# Designing a minibinder against a KTSC domain-containing protein

The target is a KTSC domain-containing protein from Bacillaceae.

Target sequence: MLNSTRYCNVIAQGRTQEGADIAAVEKIFVKSIQRDEIRFAWYKLKDGKEHFQLRPLDLTEEELLEVFKDGLAKDVFSSRFREELKKLL

Starting binder: MSEEEKLLLLAAYLMMAANDFNQAQAVRRAGGKGAERIAREYEEHRESYLRKFFELLEEVRRERRS

Computed backbone of the complex, before any changes:
Amino acid sequence: MLNSTRYCNVIAQGRTQEGADIAAVEKIFVKSIQRDEIRFAWYKLKDGKEHFQLRPLDLTEEELLEVFKDGLAKDVFSSRFREELKKLL
Amino acid sequence: MSEEEKLLLLAAYLMMAANDFNQAQAVRRAGGKGAERIAREYEEHRESYLRKFFELLEEVRRERRS
């Protein structure tokens, strides 16, 4: 599991996996600008290592919901964000 | 799919589209061979997800009216 790269630290992550493909929503700390950001990420699992793919993440509706719900459960989003989202639902 | 799940999906679609915008910009800024092609892939993906967003939004609105 990658927790740090030259670009960022992955602080929290929700995910789903289908075979070697891992779809994720992440809270990252971007080192160059010193701030937290939320991103979607695709990783390919090869030889026990997860390799970041710089390509769009295509998910079914169900996969996207699963990833997003897992992100909510795993503190990817701030307490304020979660609170505001619940008001809209 | 429940209405609550549809509302969650609407939020996720917009967040994915925003991510695509950021990634396209980042790819172009970094440059290199193939940068424009990859950036265009993200932009097309963004438009696809915005379309999904509006289609689902209209579905939710129709359901609330009935």
């Amino acid at each position: 599991m990658l927790n740090s790269t030259r670009y960022c630290n992955v602080i929290a992550q929700g995910r789903t996996q289908e075979g070697a493909d891992i779809a994720a929503v992440e809270k990252i700390f971007v080192k160059s600008i010193q701030r937290d950001e939320i991103r979607f990420a695709w990783y390919k699992l090869k030889d026990g290592k997860e390799h970041f793919q710089l390509r769009p993440l295509d998910l079914t509706e169900e996969e996207l919901l699963e990833v997003f719900k897992d992100g909510l459960a795993k503190d990817v989003f701030s307490s304020r964000f979660r609170e505001e989202l619940k008001k809209l639902l | 799919m429940s209405e609550e799940e549809k509302l969650l999906l609407l939020a996720a679609y917009l967040m994915m589209a925003a991510n695509d915008f950021n990634q396209a910009q980042a790819v172009r800024r970094a440059g290199g061979k193939g940068a424009e092609r990859i950036a265009r892939e993200y932009e097309e993906h963004r438009e696809s997800y915005l379309r999904k967003f509006f289609e689902l939004l209209e579905e939710v609105r129709r359901e609330r009216r009935s």

Every structure and verdict here comes from computed predictions of the interface, and none from measurement.

## Helix 1, from position 5 to position 23

What happens when the binder's first helix takes the substitution Q23H? The modelled interaction gets weaker. Q23 only grazes target L54, and histidine exchanges this for an equally faint touch on target F40. Such marginal contacts do little to explain the loss. The starting sequence remains the working design, against which mutants are compared.

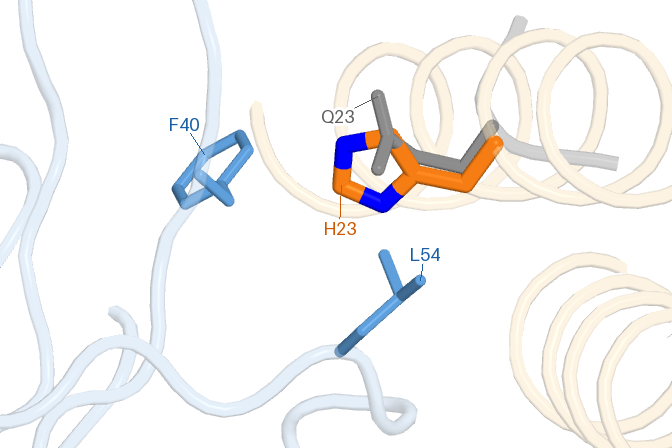
Q23H with target F40 and L54, showing the old side chain in gray, the new one in orange and target residues in blue. The close-ups each come from a single predicted structure, whose polar contacts are dashed; the description keeps to bonds found in a majority of the models.

How does L8F, near the start of the same helix, fare? It is predicted to impair binding severely and is dropped. Binder L8 nestles against target L65, F68, K69 and L89, a largely nonpolar patch. The mutant cannot be placed reliably on the target, so its contacts are unknown, but a rigid ring may be too bulky for the space leucine fills.

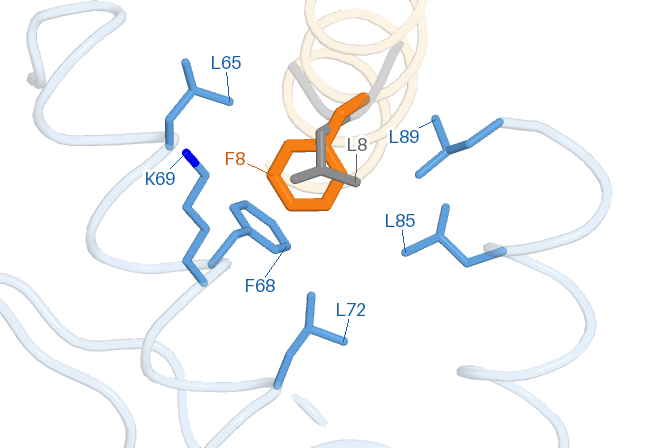
L8F with target L65, F68, K69, L72, L85 and L89.

What does Q23L do? This substitution is computed to be unfavorable, so glutamine stays. The light touch of Q23 on target L54 disappears, and leucine finds no lasting partner. Making this position nonpolar is apparently not enough in itself.

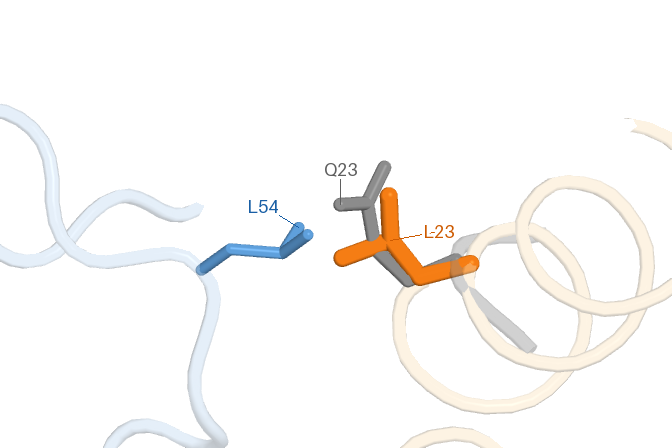
Q23L with target L54.

What is the effect of E5V in helix 1? It is predicted to impair binding and is set aside. Binder E5 forms a salt bridge with target K69, which the short, uncharged valine cannot do. Losing that charge pair is a plausible cause, although the mutant gives no dependable structure in which to check.

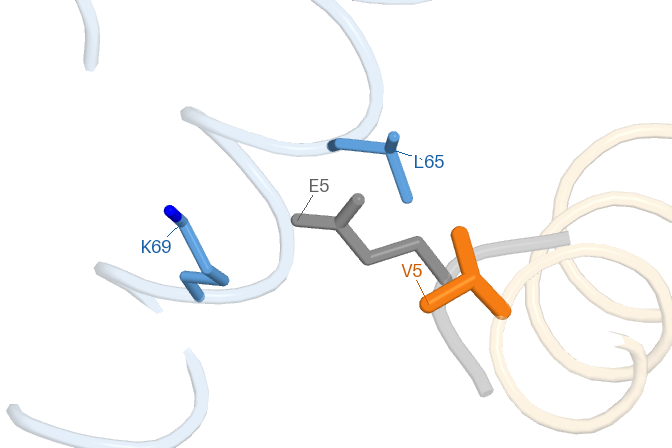
E5V with target L65 and K69.

How does the middle of helix 1 respond to M15Y? The modelled interaction gets much weaker, and methionine is retained. Binder M15 lies among target F40, F68, F77 and F81, where a flexible nonpolar chain can adapt to the aromatic rings. The mutant's placement is uncertain; tyrosine may be too stiff and large, or its hydroxyl may be buried without a partner.

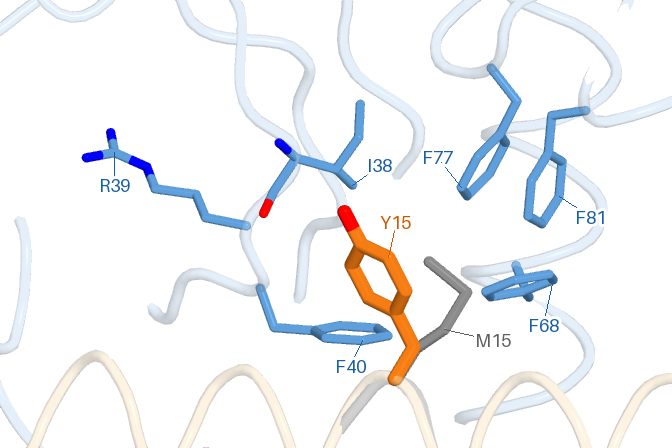
M15Y with target I38, R39, F40, F68, F77 and F81.

What follows from L9H? It is computed to be strongly unfavorable and is discarded. Binder L9, in helix 1, rests against E61, L64 and L65 of a target helix. No trustworthy arrangement emerges with histidine, whose polar ring is probably a poor match for the target's leucines.

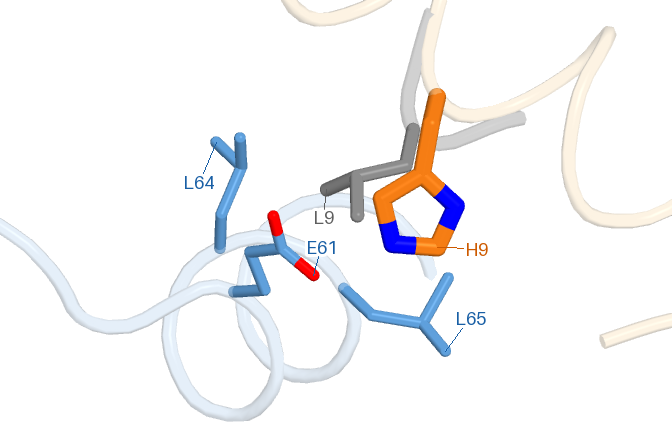
L9H with target E61, L64 and L65.

What about Q23M? It is predicted to improve binding and joins the working design. Where glutamine brushes target L54, methionine brushes both F52 and L54. A long, unbranched, nonpolar chain may reach this surface in a way that histidine and leucine cannot, though contacts this light make the explanation tentative.

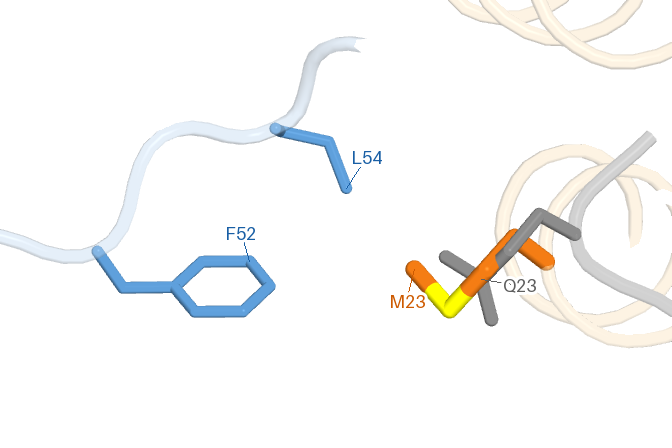
Q23M with target F52 and L54.

## Helix 1 against the target's helix and strand

With M23 in place, what does M16L bring? The modelled interaction becomes far weaker, so the mutant is rejected. Binder M16 spans target F40 and L57, whereas leucine holds on to F40 alone. The side chains are similar in volume, which suggests that leucine's branched shape and shorter reach are the trouble.

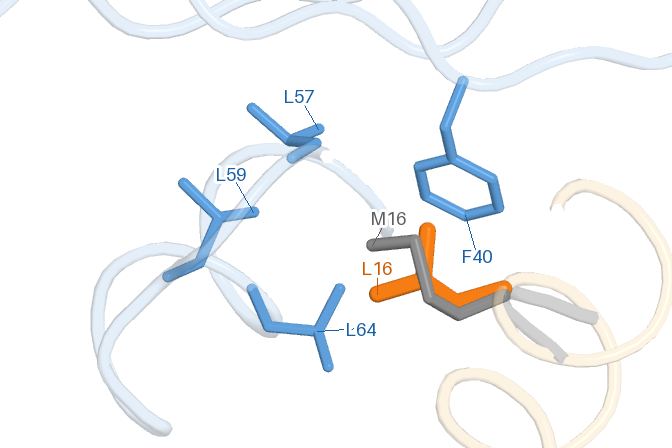
M16L with target F40, L57, L59 and L64.

How does M16F compare with the working design? It is computed to be highly unfavorable, and M16 stays. Phenylalanine keeps methionine's contacts with target F40 and L57 and adds L59 and L64. Elsewhere, binder E5 gains target L65, while binder N19 loses its packing against target R39. A longer list of neighbors need not mean a better fit: the ring may crowd a site that methionine's slender chain threads comfortably.

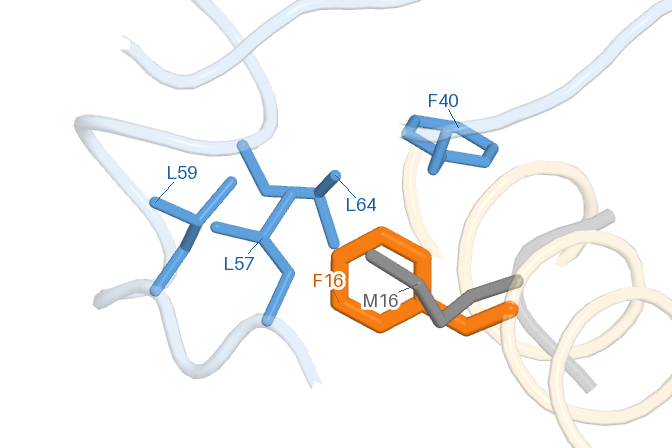
M16F with target F40, L57, L59 and L64.

What comes of E5I? It is predicted to impair binding greatly and is not kept. Isoleucine leans on target L65 but gives up glutamate's salt bridge to target K69. Binder L9 also loses target L64, and binder M15 loses target I38. Together with E5V, this suggests that a branched nonpolar side chain cannot replace the charge pair.

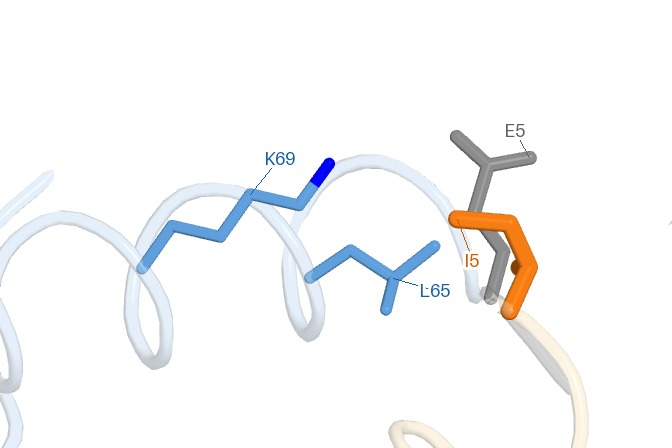
E5I with target L65 and K69.

What do E4D and N19F do together in helix 1? The modelled interaction gets much weaker, and neither is adopted. Shortening binder E4 to aspartate reduces its contact with target L89 to a graze. F19 lies against target R39 and F40, as asparagine does, but cannot make asparagine's hydrogen bond to the F40 backbone. Either loss could matter, and this mutant cannot separate them.

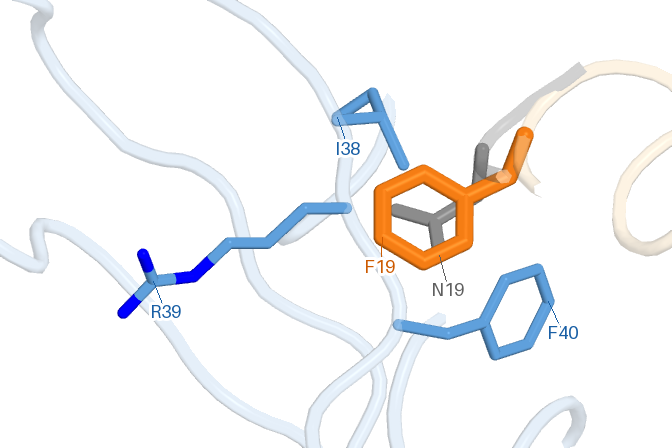
N19F with target I38, R39 and F40.

How does L9W turn out? It is computed to be very unfavorable, leaving leucine in place. The contacts of binder L9 with target E61, L64 and L65 give way to a complex too uncertain to interpret. Since histidine also fares badly, the site seems to prefer a compact aliphatic side chain to a ring.

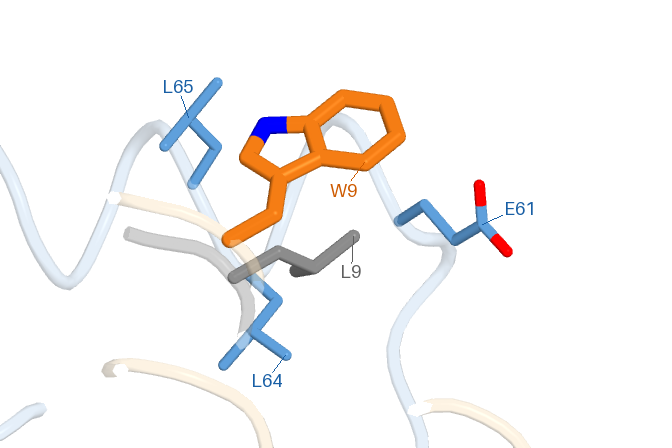
L9W with target E61, L64 and L65.

## Both helices along the target's loop and strand

What happens when Y13I in helix 1 is combined with Y49I in helix 2? The pair is predicted to improve binding greatly, and both enter the working design. Binder Y13 hydrogen-bonds to target E61 and sits against target L64, while binder Y49 hydrogen-bonds to the backbone of target L59. Afterwards, I13 only skims L64, I49 has no persistent target partner, and binder E5 gains contact with target L65.

These contacts do not explain so large a gain. Smaller side chains might let the helices settle better, or avoid the cost of stripping water from hydroxyl groups, but neither substitution can be credited alone.

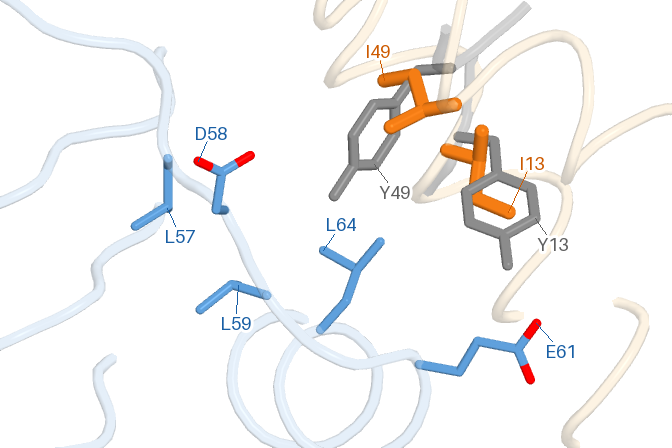
Y13I and Y49I with target L57, D58, L59, E61 and L64.

Back on helix 1, what does N19S change? The modelled interaction gets stronger, and serine is carried forward. It preserves asparagine's contact with target R39 and the hydrogen bond to the target F40 backbone, while giving up the packing against F40.

Binder A11 now meets target F68 as binder M15 loses it, and binder N22 and M23 reach target E37 and R39, respectively. Binder R37 also no longer lies near the like charge of target R55. A smaller residue making the same backbone bond may let the helix sit closer to the target strand.

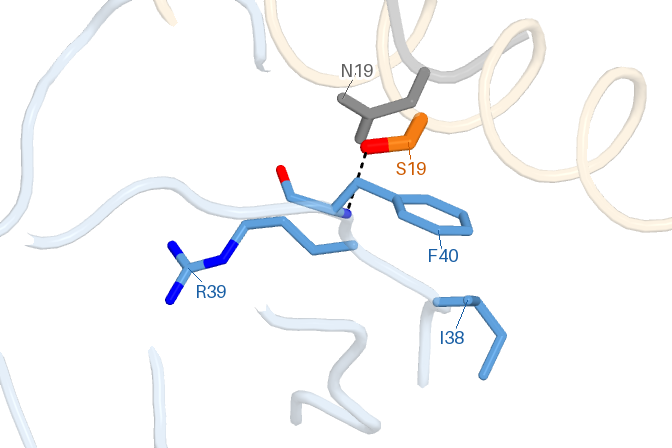
N19S with target I38, R39 and F40.

What is the result of I38F in the binder's second helix? Predicted binding is essentially unchanged, and the working design keeps isoleucine. Either side chain rests on target L54. Farther away, binder L8 gains target F68 and K69 but loses target L89. Binder position 38 seems to have room for a ring without profiting from it.

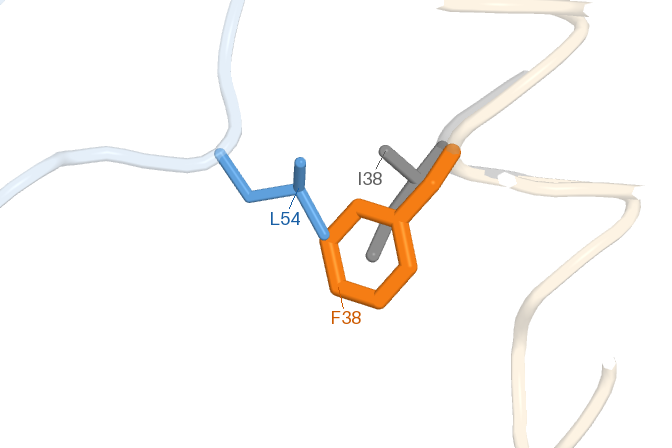
Binder substitution I38F with target L54.

Where does S19V lead? It is computed to be unfavorable, so serine stays. Valine keeps the contact with target R39 and adds packing against F40, but has no hydroxyl to bond to the F40 backbone. Binder A11 and N22 lose target F68 and E37, respectively; binder M15 regains F68, and binder L8 trades target L89 for F68 and K69. The missing hydrogen bond is a likely cause, consistent with the mutant containing N19F.

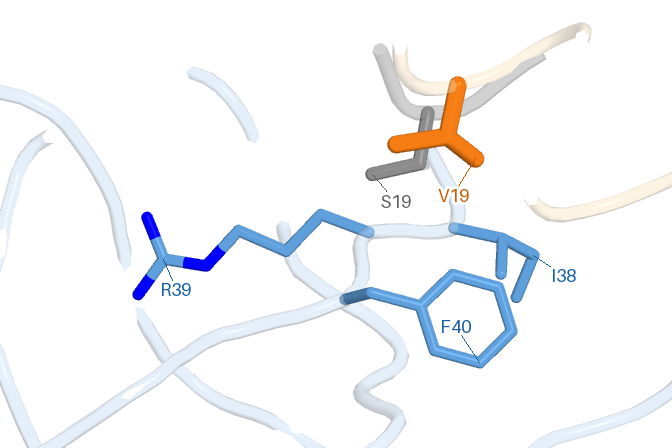
S19V with target I38, R39 and F40.

How does helix 2 respond to Y42E? The substitution is predicted to impair binding sharply and is rejected. Binder Y42 lies across target L54, R55 and P56 and hydrogen-bonds to the R55 backbone; glutamate retains only P56. Binder N22, M23 and E41 also lose their packing against target E37, R39 and R55, respectively. Despite the nearby arginine, a negative charge seems a poor replacement for tyrosine's broad ring and hydroxyl.

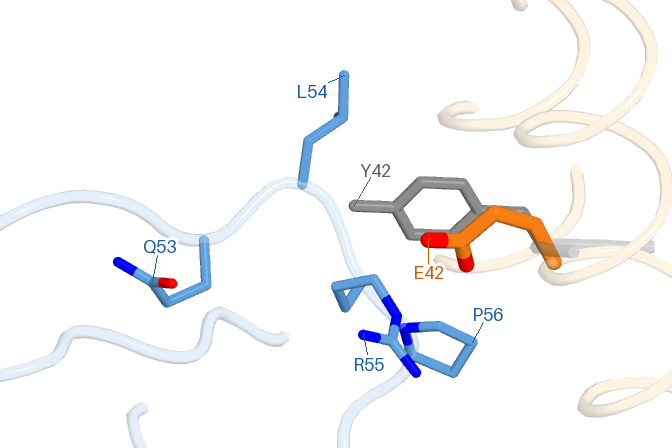
Y42E with target Q53, L54, R55 and P56.

## The whole interface

The best design overall carries Y13I, N19S, Q23M and Y49I. Its modelled interaction is much stronger than that of the starting binder, and its interface is predicted with confidence.

Final binder: MSEEEKLLLLAAILMMAASDFNMAQAVRRAGGKGAERIAREYEEHRESILRKFFELLEEVRRERRS

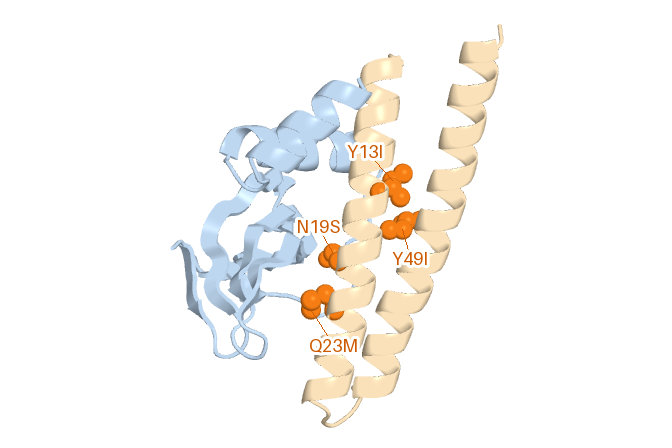
The final complex, with the target in pale blue, the binder in pale orange and side chains that differ from the start as orange spheres.

The predictions favor a first helix that presents aliphatic side chains to the target's nonpolar surface. Binder L8 meets target L65, L85 and L89; binder L9 meets target E61 and L64; and binder M15 and M16 flank target F40. Every ring tried at these positions is computed to be strongly unfavorable, and at position 16 so is leucine.

Around this core, the predictions favor particular polar partners. Binder position 5 does best with glutamate, paired with target K69, and position 19 with a small residue able to hydrogen-bond to the target F40 backbone. Nonpolar replacements are best avoided at both. On helix 2, Y42 is much preferred to glutamate for covering the target loop from L54 to P56. Binder E41 adds a modelled salt bridge to target R55, and binder H45 hydrogen-bonds to target D58 and the L57 backbone, though neither position is tested by a substitution.

At the margins, the predictions favor methionine at binder position 23 over glutamine, histidine or leucine, and accept either isoleucine or phenylalanine at 38. They also favor isoleucines over tyrosines at 13 and 49, taken as a pair, even at the price of hydrogen bonds to the target.